# Side-chain replacements in a minibinder against an HTH arsR-type domain-containing protein

An arginine projecting from a helix marked the centre of the site on the target, an HTH arsR-type domain-containing protein. Around it lay further basic residues and small nonpolar patches, faced by a 73-residue minibinder. Structures and effects were computed, not measured, with each effect reflecting how a predicted interface scored.

Target sequence: MHLVPAERAGRRTIDGHRVCDAIAAIGEPGHVRTWADRFALLADPGRLALLLALHRTGPLAVSDLAVATGMRDPAVSQALRLLRAAGVVAGEKDGRVVRYRVIDPLAADLLKHCTAETD

Starting binder: GLSLEELKAMMLADPDKVQDLIVARLEEKAGDGSEKAKDAAFDKAMDVMEEADPYWFNGEPEKAAEVVNQALQ

Here is the predicted structure of the unmutated complex.
Amino acid sequence: MHLVPAERAGRRTIDGHRVCDAIAAIGEPGHVRTWADRFALLADPGRLALLLALHRTGPLAVSDLAVATGMRDPAVSQALRLLRAAGVVAGEKDGRVVRYRVIDPLAADLLKHCTAETD
Amino acid sequence: GLSLEELKAMMLADPDKVQDLIVARLEEKAGDGSEKAKDAAFDKAMDVMEEADPYWFNGEPEKAAEVVNQALQ
Repeated sequence: MHLVPAERAGRRTIDGHRVCDAIAAIGEPGHVRTWADRFALLADPGRLALLLALHRTGPLAVSDLAVATGMRDPAVSQALRLLRAAGVVAGEKDGRVVRYRVIDPLAADLLKHCTAETD
Repeated sequence: GLSLEELKAMMLADPDKVQDLIVARLEEKAGDGSEKAKDAAFDKAMDVMEEADPYWFNGEPEKAAEVVNQALQ
């Protein structure tokens, strides 16, 4: 079991080669944490609602998103600042109006599965 | 400038107020009421917030405050 870390090498396994495959999929330290943080970013109902609205319509301003989601404007702005800092959305300036759009392709792919729209 | 406690309170309550303070300060420094000067102040304030926000959300509020307060000087 060549991928098993030394501190675990003495432990009993049933399918040692499958354990090595599992370790390879888990990856380097931090890999799972990076993905878990990405999912946690999307797990918040307010942030997810904002992202669904933006995914459906394209760029929207804070006041429009507040109407669409039922959130108050300061809460929308806080969520968008978090999402922007995380690289998920970007602001597009038009004079003094800023419209946000989804820029993270992984987020966009996940949002395709979350829509409430059905046949 | 804002103390760290004041910045934390404003960011929790209404982060756009922090941006508005920066806009107001930059407009004051320009001393020019033209629309071009106002647009430049808005753009600069937005850039400041884009620099500060990652520090705030990554648990470094002292660094976020430094960025904001530099703009307010």

That arginine, target Arg81, sat between the binder's second and third helices. The third also reached a strand-and-loop region carrying target Lys93, Arg96 and Val98. Each step made replacements in the reference, meaning the best binder so far, and was compared with it.

Step 1. Phe57→Ala, in the third helix, scored far below the reference. The phenylalanine ring had rested against target Gln78, Arg81 and Leu82, and the variant could not be placed reliably on the target. A methyl group was probably too small to cover this patch, and phenylalanine stayed.

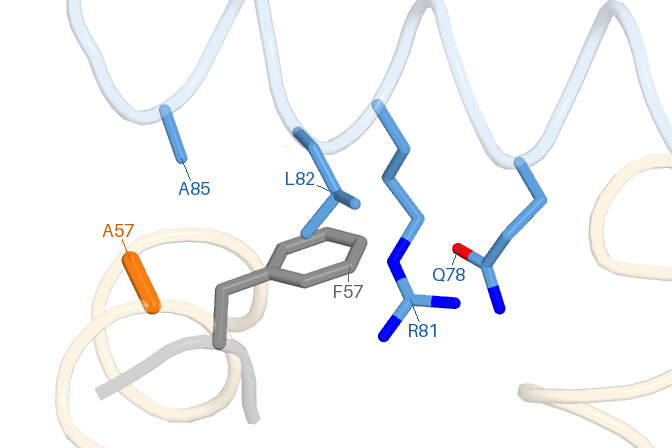
Phe57→Ala beside target Gln78, Arg81, Leu82 and Ala85, with the old side chain gray, the new one orange and target residues blue. Here and below, any dashes link polar atoms that lie close in one sampled model; some don't hold up in repeat predictions, and the text doesn't count them.

Step 2. Phe57→Tyr scored above the reference and was carried forward. The ring still lay against target Arg81 and Leu82, while packing against Gln78 gave way to a hydrogen bond. Binder Met11 and Leu12 also gained backbone hydrogen bonds with that glutamine. Tyrosine plausibly suited this partly polar patch by adding a hydroxyl without giving up aromatic surface.

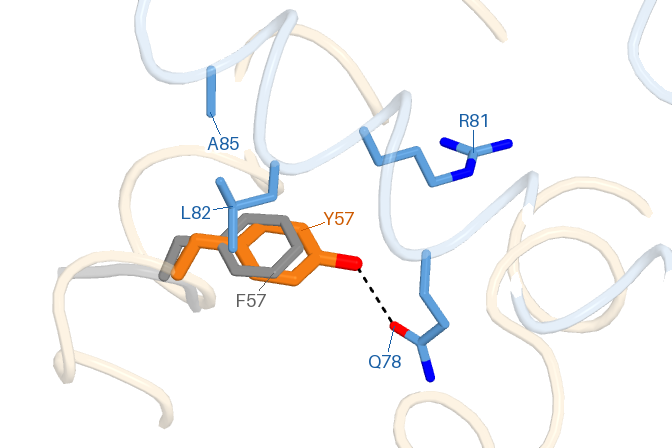
Phe57→Tyr beside target Gln78, Arg81, Leu82 and Ala85.

Step 3. Phe42→Tyr + Met49→Phe + Asp53→Asn, all in the third helix, scored far below the reference and gave no dependable model of the complex. Binder Phe42 had packed against target Lys93, Arg96 and Val98. Binder Met49 had only grazed target Arg81 and Arg84, whereas Asp53 had formed salt bridges with both. Loss of that charge was a plausible cause, but this step could not separate the replacements.

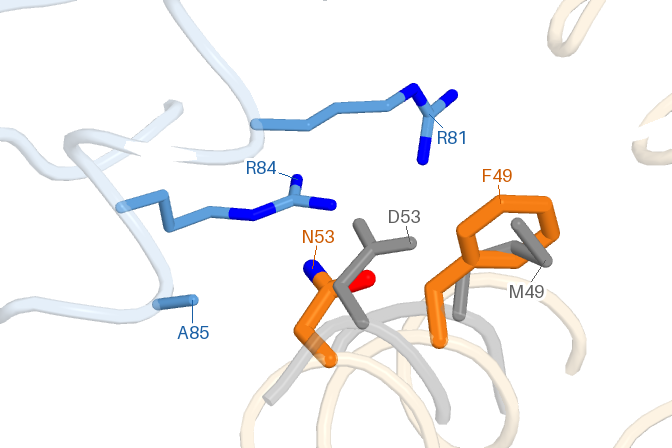
Asp53→Asn and Met49→Phe, overlaid on the earlier design's pose, with target Arg81, Arg84 and Ala85.

Step 4. With Phe42→Trp + Met46→Gln + Glu50→Lys, the binder scored far below the reference, and its placement became uncertain. Binder Phe42 and Met46 had both covered target Lys93 and Val98, and binder Glu50 had paired with target Arg84. A bulkier ring, a polar amide on a nonpolar patch and a positive charge facing arginine could each have contributed.

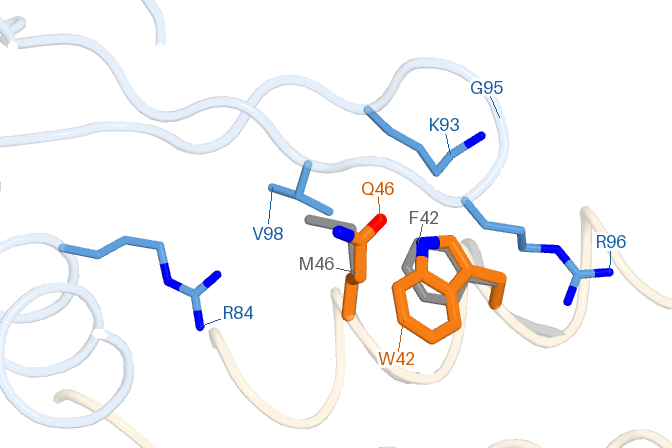
Phe42→Trp and Met46→Gln, overlaid on the earlier design's pose, with target Arg84, Lys93, Arg96 and Val98.

Step 5. Leu12→Glu, in the first helix, scored level with the reference and was not kept. Binder positions 11 and 12 lost their backbone hydrogen bonds with target Gln78, and packing against target Pro74 and Ser77 lapsed. Meanwhile, binder Asp43 gained a backbone hydrogen bond and Asp47 a salt bridge with target Lys93, and binder Met46 reached target Gly91. Gains at one end of the site apparently offset losses at the other.

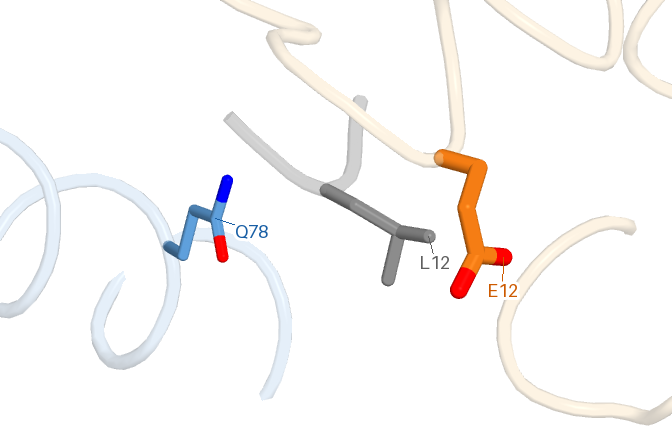
Leu12→Glu near target Gln78.

Step 6. Asp53→Asn, this time alone, scored far below the reference. The aspartate had bridged target Arg81 and Arg84, and without it no convincing complex was predicted. Asparagine has nearly the same size but no charge, which pointed to a need for a carboxylate between the two arginines. This replacement would have sufficed to explain step 3, although the other two made there were not thereby shown to be harmless.

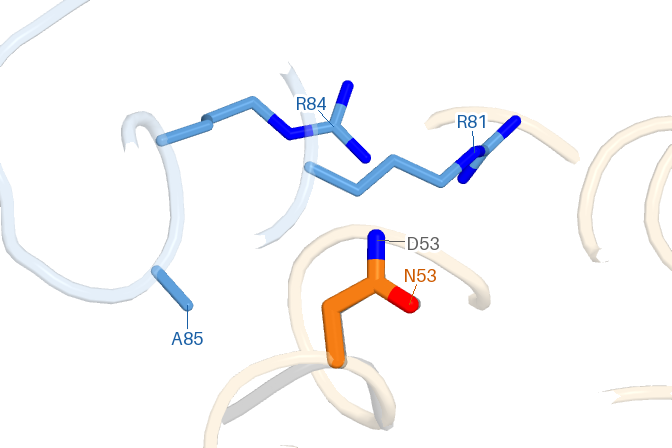
Asp53→Asn, overlaid on the earlier design's pose, with target Arg81, Arg84 and Ala85.

Step 7. Lys38→Gln, in the third helix, scored far below the reference. Both side chains made only glancing contact with target Arg96. However, the neighbouring binder Asp39 lost its salt bridge to that arginine, and binder Met11 and Pro15 lost contacts with target Gln78 and Ser77, respectively. These scattered losses suggested a shift in how the binder sat, which the contacts at position 38 did not explain.

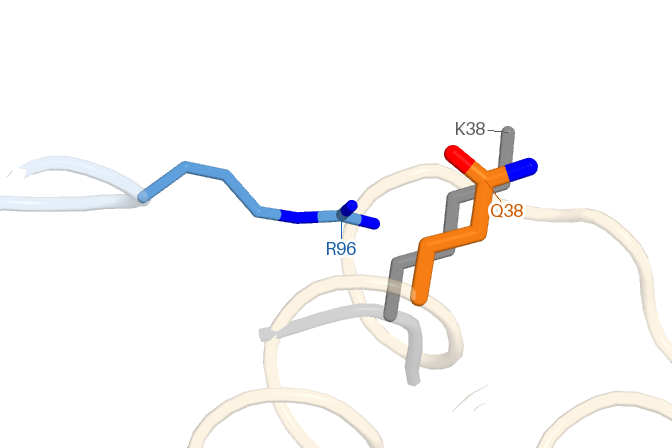
Lys38→Gln near target Arg96.

Step 8. Val23→Gln, in the second helix, gave a design that scored above the reference and succeeded it. Neither residue touched the target consistently. Elsewhere, binder Glu35 gained a backbone hydrogen bond with target Arg96, and binder Lys38 settled against the same arginine. The benefit was therefore probably indirect, perhaps a small adjustment between the binder's helices.

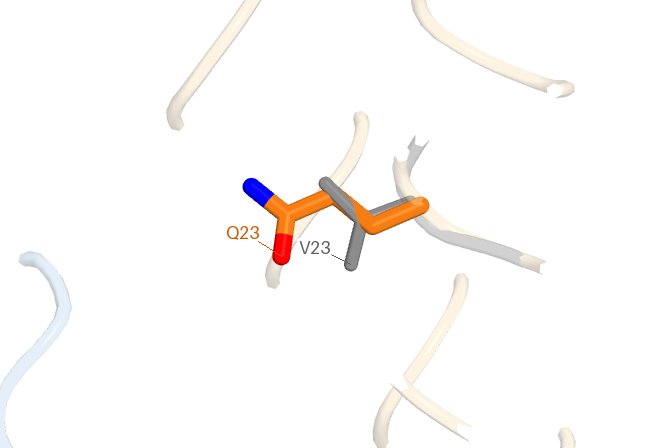
Val23→Gln, with no target residue close enough to be drawn.

Step 9. Asp14→Lys, in the loop before the second helix, scored far below the reference. The aspartate had lain against target Pro74, and the variant had no reliable docked position. No salt bridge had been present at this position, so the cause may have been the added positive charge near a basic surface. An aspartate just before a helix can also stabilize its first turn, a role lysine fills poorly.

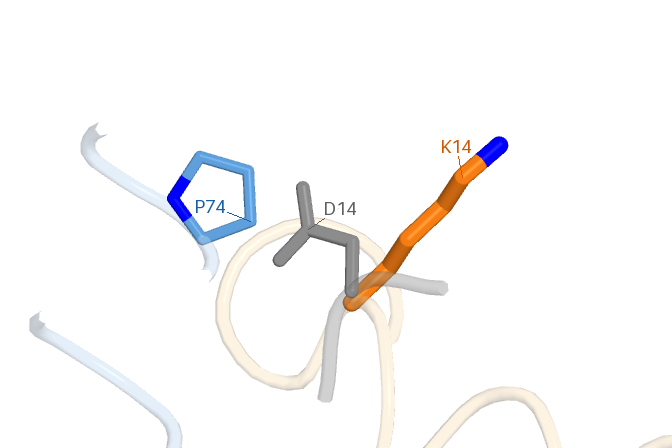
Asp14→Lys near target Pro74.

Step 10. The variant carrying Ala13→Met, at the end of the first helix, scored below the reference. Alanine had lightly brushed target Pro74 and Gln78, and methionine brushed only Gln78. The longer side chain thus added no packing, although so small a change in contacts did not clearly account for the decline.

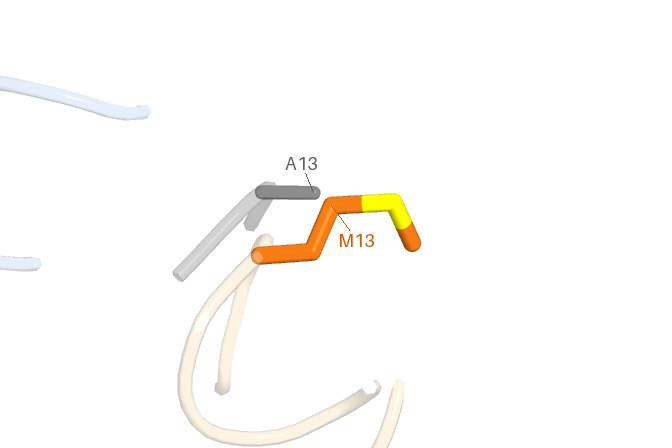
Ala13→Met, with no target residue close enough to be drawn.

Step 11. Glu35→Ser, in the third helix, scored below the reference. Glutamate had held target Arg96 through a salt bridge and a backbone hydrogen bond. Serine made no lasting contact, and binder Lys38 also lost its packing against that arginine. A short, neutral side chain seemed unable to hold this basic loop of the target.

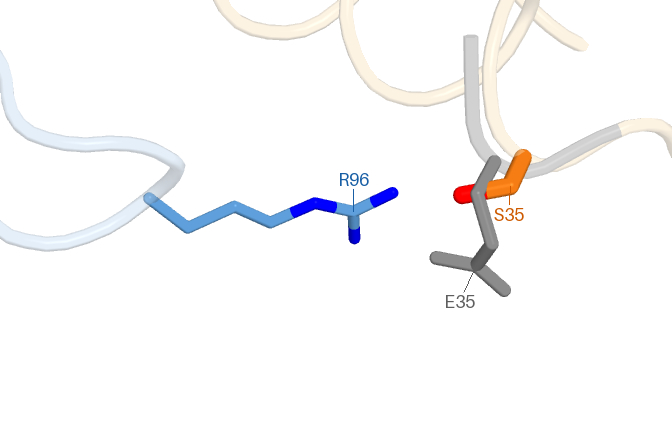
Glu35→Ser near target Arg96.

Step 12. After Asp16→Thr, in the second helix, the design scored far below the reference. The aspartate had made a hydrogen bond to target Ser77 and a salt bridge to target Arg81, and the variant could not be positioned with confidence. Threonine can form hydrogen bonds but is neutral and branched, so it probably could not serve both partners.

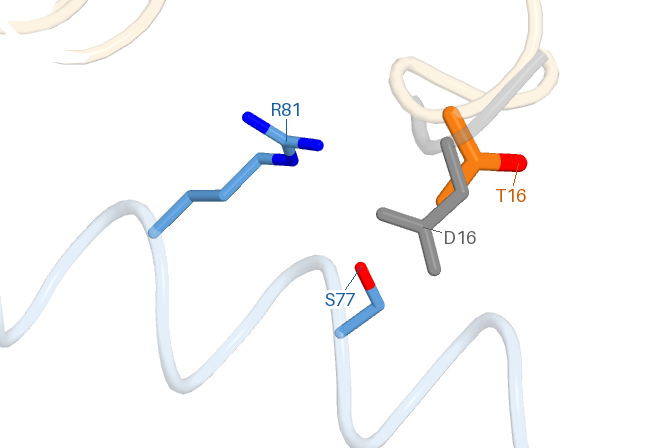
Asp16→Thr beside target Ser77 and Arg81.

Step 13. Pro15→Glu + Asp39→Asn + Asp53→Ile scored far below the reference, leaving the arrangement of the complex unresolved. Binder Pro15, at the start of the second helix, had nestled against the target helix at Ser77, Gln78 and Arg81. The two aspartates had supplied salt bridges to target Arg96, Arg81 and Arg84. The result agreed with the need for charge at position 53 inferred in step 6, but could not be assigned to one replacement.

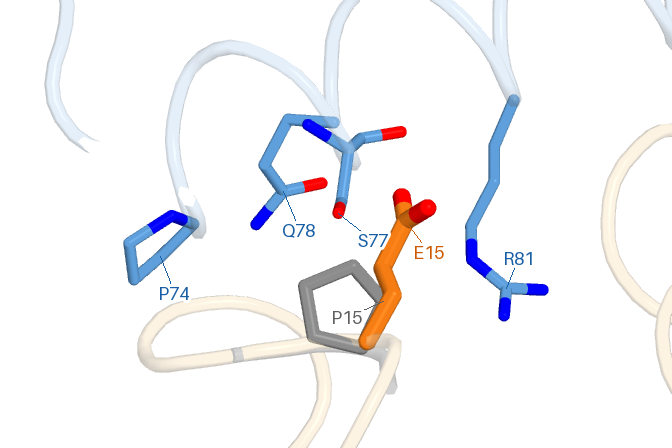
Pro15→Glu, overlaid on the earlier design's pose, with target Pro74, Ser77, Gln78 and Arg81.

Step 14. Asp53→Glu scored above the reference and was adopted. Glutamate preserved the packing against target Arg81 and the salt bridges to Arg81 and Arg84. Binder Tyr57 gained contact with target Ala85, backbone hydrogen bonding with target Gln78 passed from binder Met11 and Leu12 to Ala13, and binder Asp14 lost its packing against target Pro74. Unlike asparagine and isoleucine, glutamate kept the charge, and its extra reach may have let the binder sit more comfortably.

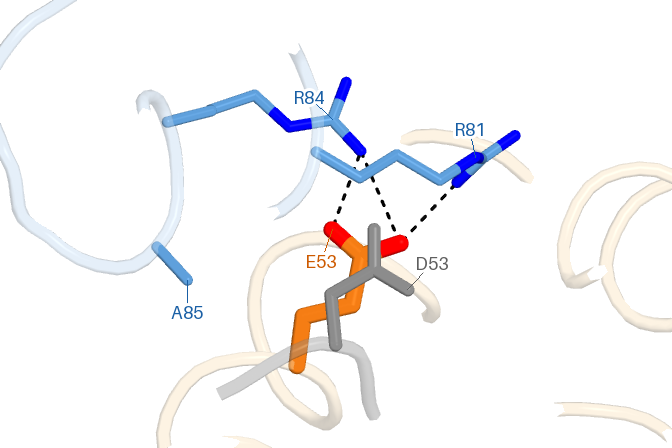
Asp53→Glu beside target Arg81, Arg84 and Ala85.

Step 15. Pro54→Val, in the third helix, scored far below the reference. Proline had fitted against target Ala85, which valine scarcely reached, and binder Met46 lost its contact with target Gly91. Because proline constrains the backbone, its removal may have altered how this helix, with its existing side chains, met the target.

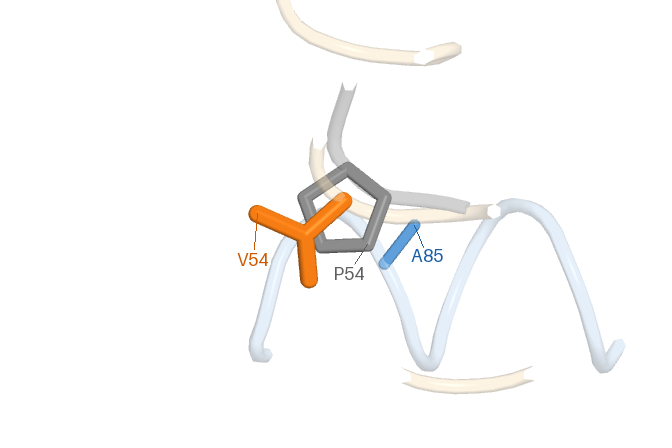
Pro54→Val near target Ala85.

Step 16. Together, Asp43→Ser + Met46→Tyr + Pro54→Val scored above the reference, and all three were retained. Binder Ser43 formed a hydrogen bond to target Lys93, replacing the aspartate's packing and backbone hydrogen bond. Binder Tyr46 kept methionine's contacts with target Lys93 and Val98, gave up Gly91, and added packing and a hydrogen bond with target Arg84. Binder Glu50 lost its salt bridge to that arginine, and binder Tyr57 no longer lay against target Arg81. Binder Val54 still only skimmed target Ala85 and had been harmful alone, so the gain presumably depended on Ser43, Tyr46 or both.

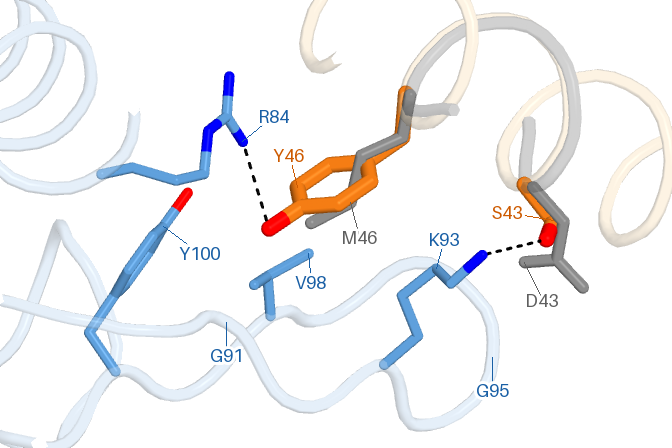
Met46→Tyr and Asp43→Ser among target Arg84, Gly91, Lys93, Gly95, Val98 and Tyr100.

The design from step 16 was the best overall. It carried Val23→Gln + Asp43→Ser + Met46→Tyr + Asp53→Glu + Pro54→Val + Phe57→Tyr, scored far above the starting binder and had a confidently predicted interface.

Final binder: GLSLEELKAMMLADPDKVQDLIQARLEEKAGDGSEKAKDAAFSKAYDVMEEAEVYWYNGEPEKAAEVVNQALQ

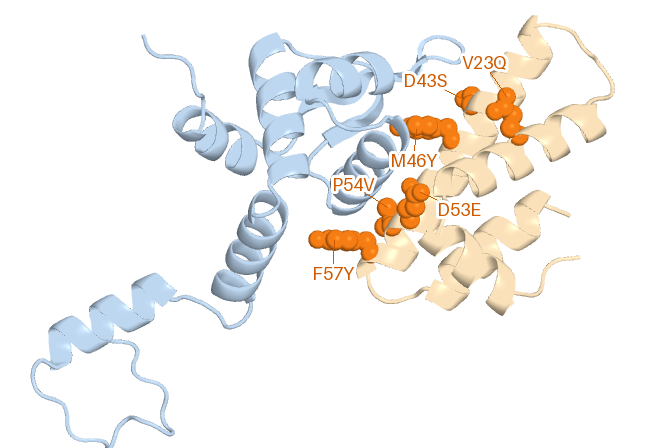
The final complex, with the target pale blue, the binder pale orange and side chains that differ from the start as orange spheres.

The predictions favored a binder that met this basic site with well-placed carboxylates. Binder position 53 needed an acid between target Arg81 and Arg84, with glutamate preferred to aspartate. Binder Asp16 engaged target Ser77 and Arg81, supported at that arginine by packing from Pro15 and a hydrogen bond from Gln19. At the other end, binder Glu35 and Asp39 paired with target Arg96, and binder Asp47 with target Lys93, although of these three only Glu35 was tested alone.

Aromatic rings covered the nonpolar patches in the favored design. Tyrosine was preferred at binder position 57, where it finally rested on target Leu82, Ala85 and Ala86. Binder Phe42 covered target Arg96 and Val98, and binder Tyr46 spanned target Arg84, Lys93 and Val98, though it was favored only as part of a set with Ser43 and Val54.

The predictions disfavored neutral residues in place of the acids at binder positions 16, 35 and 53, loss of the ring at 57, lysine at 14, methionine at 13, glutamine at 38, and valine at 54 without its accompanying replacements.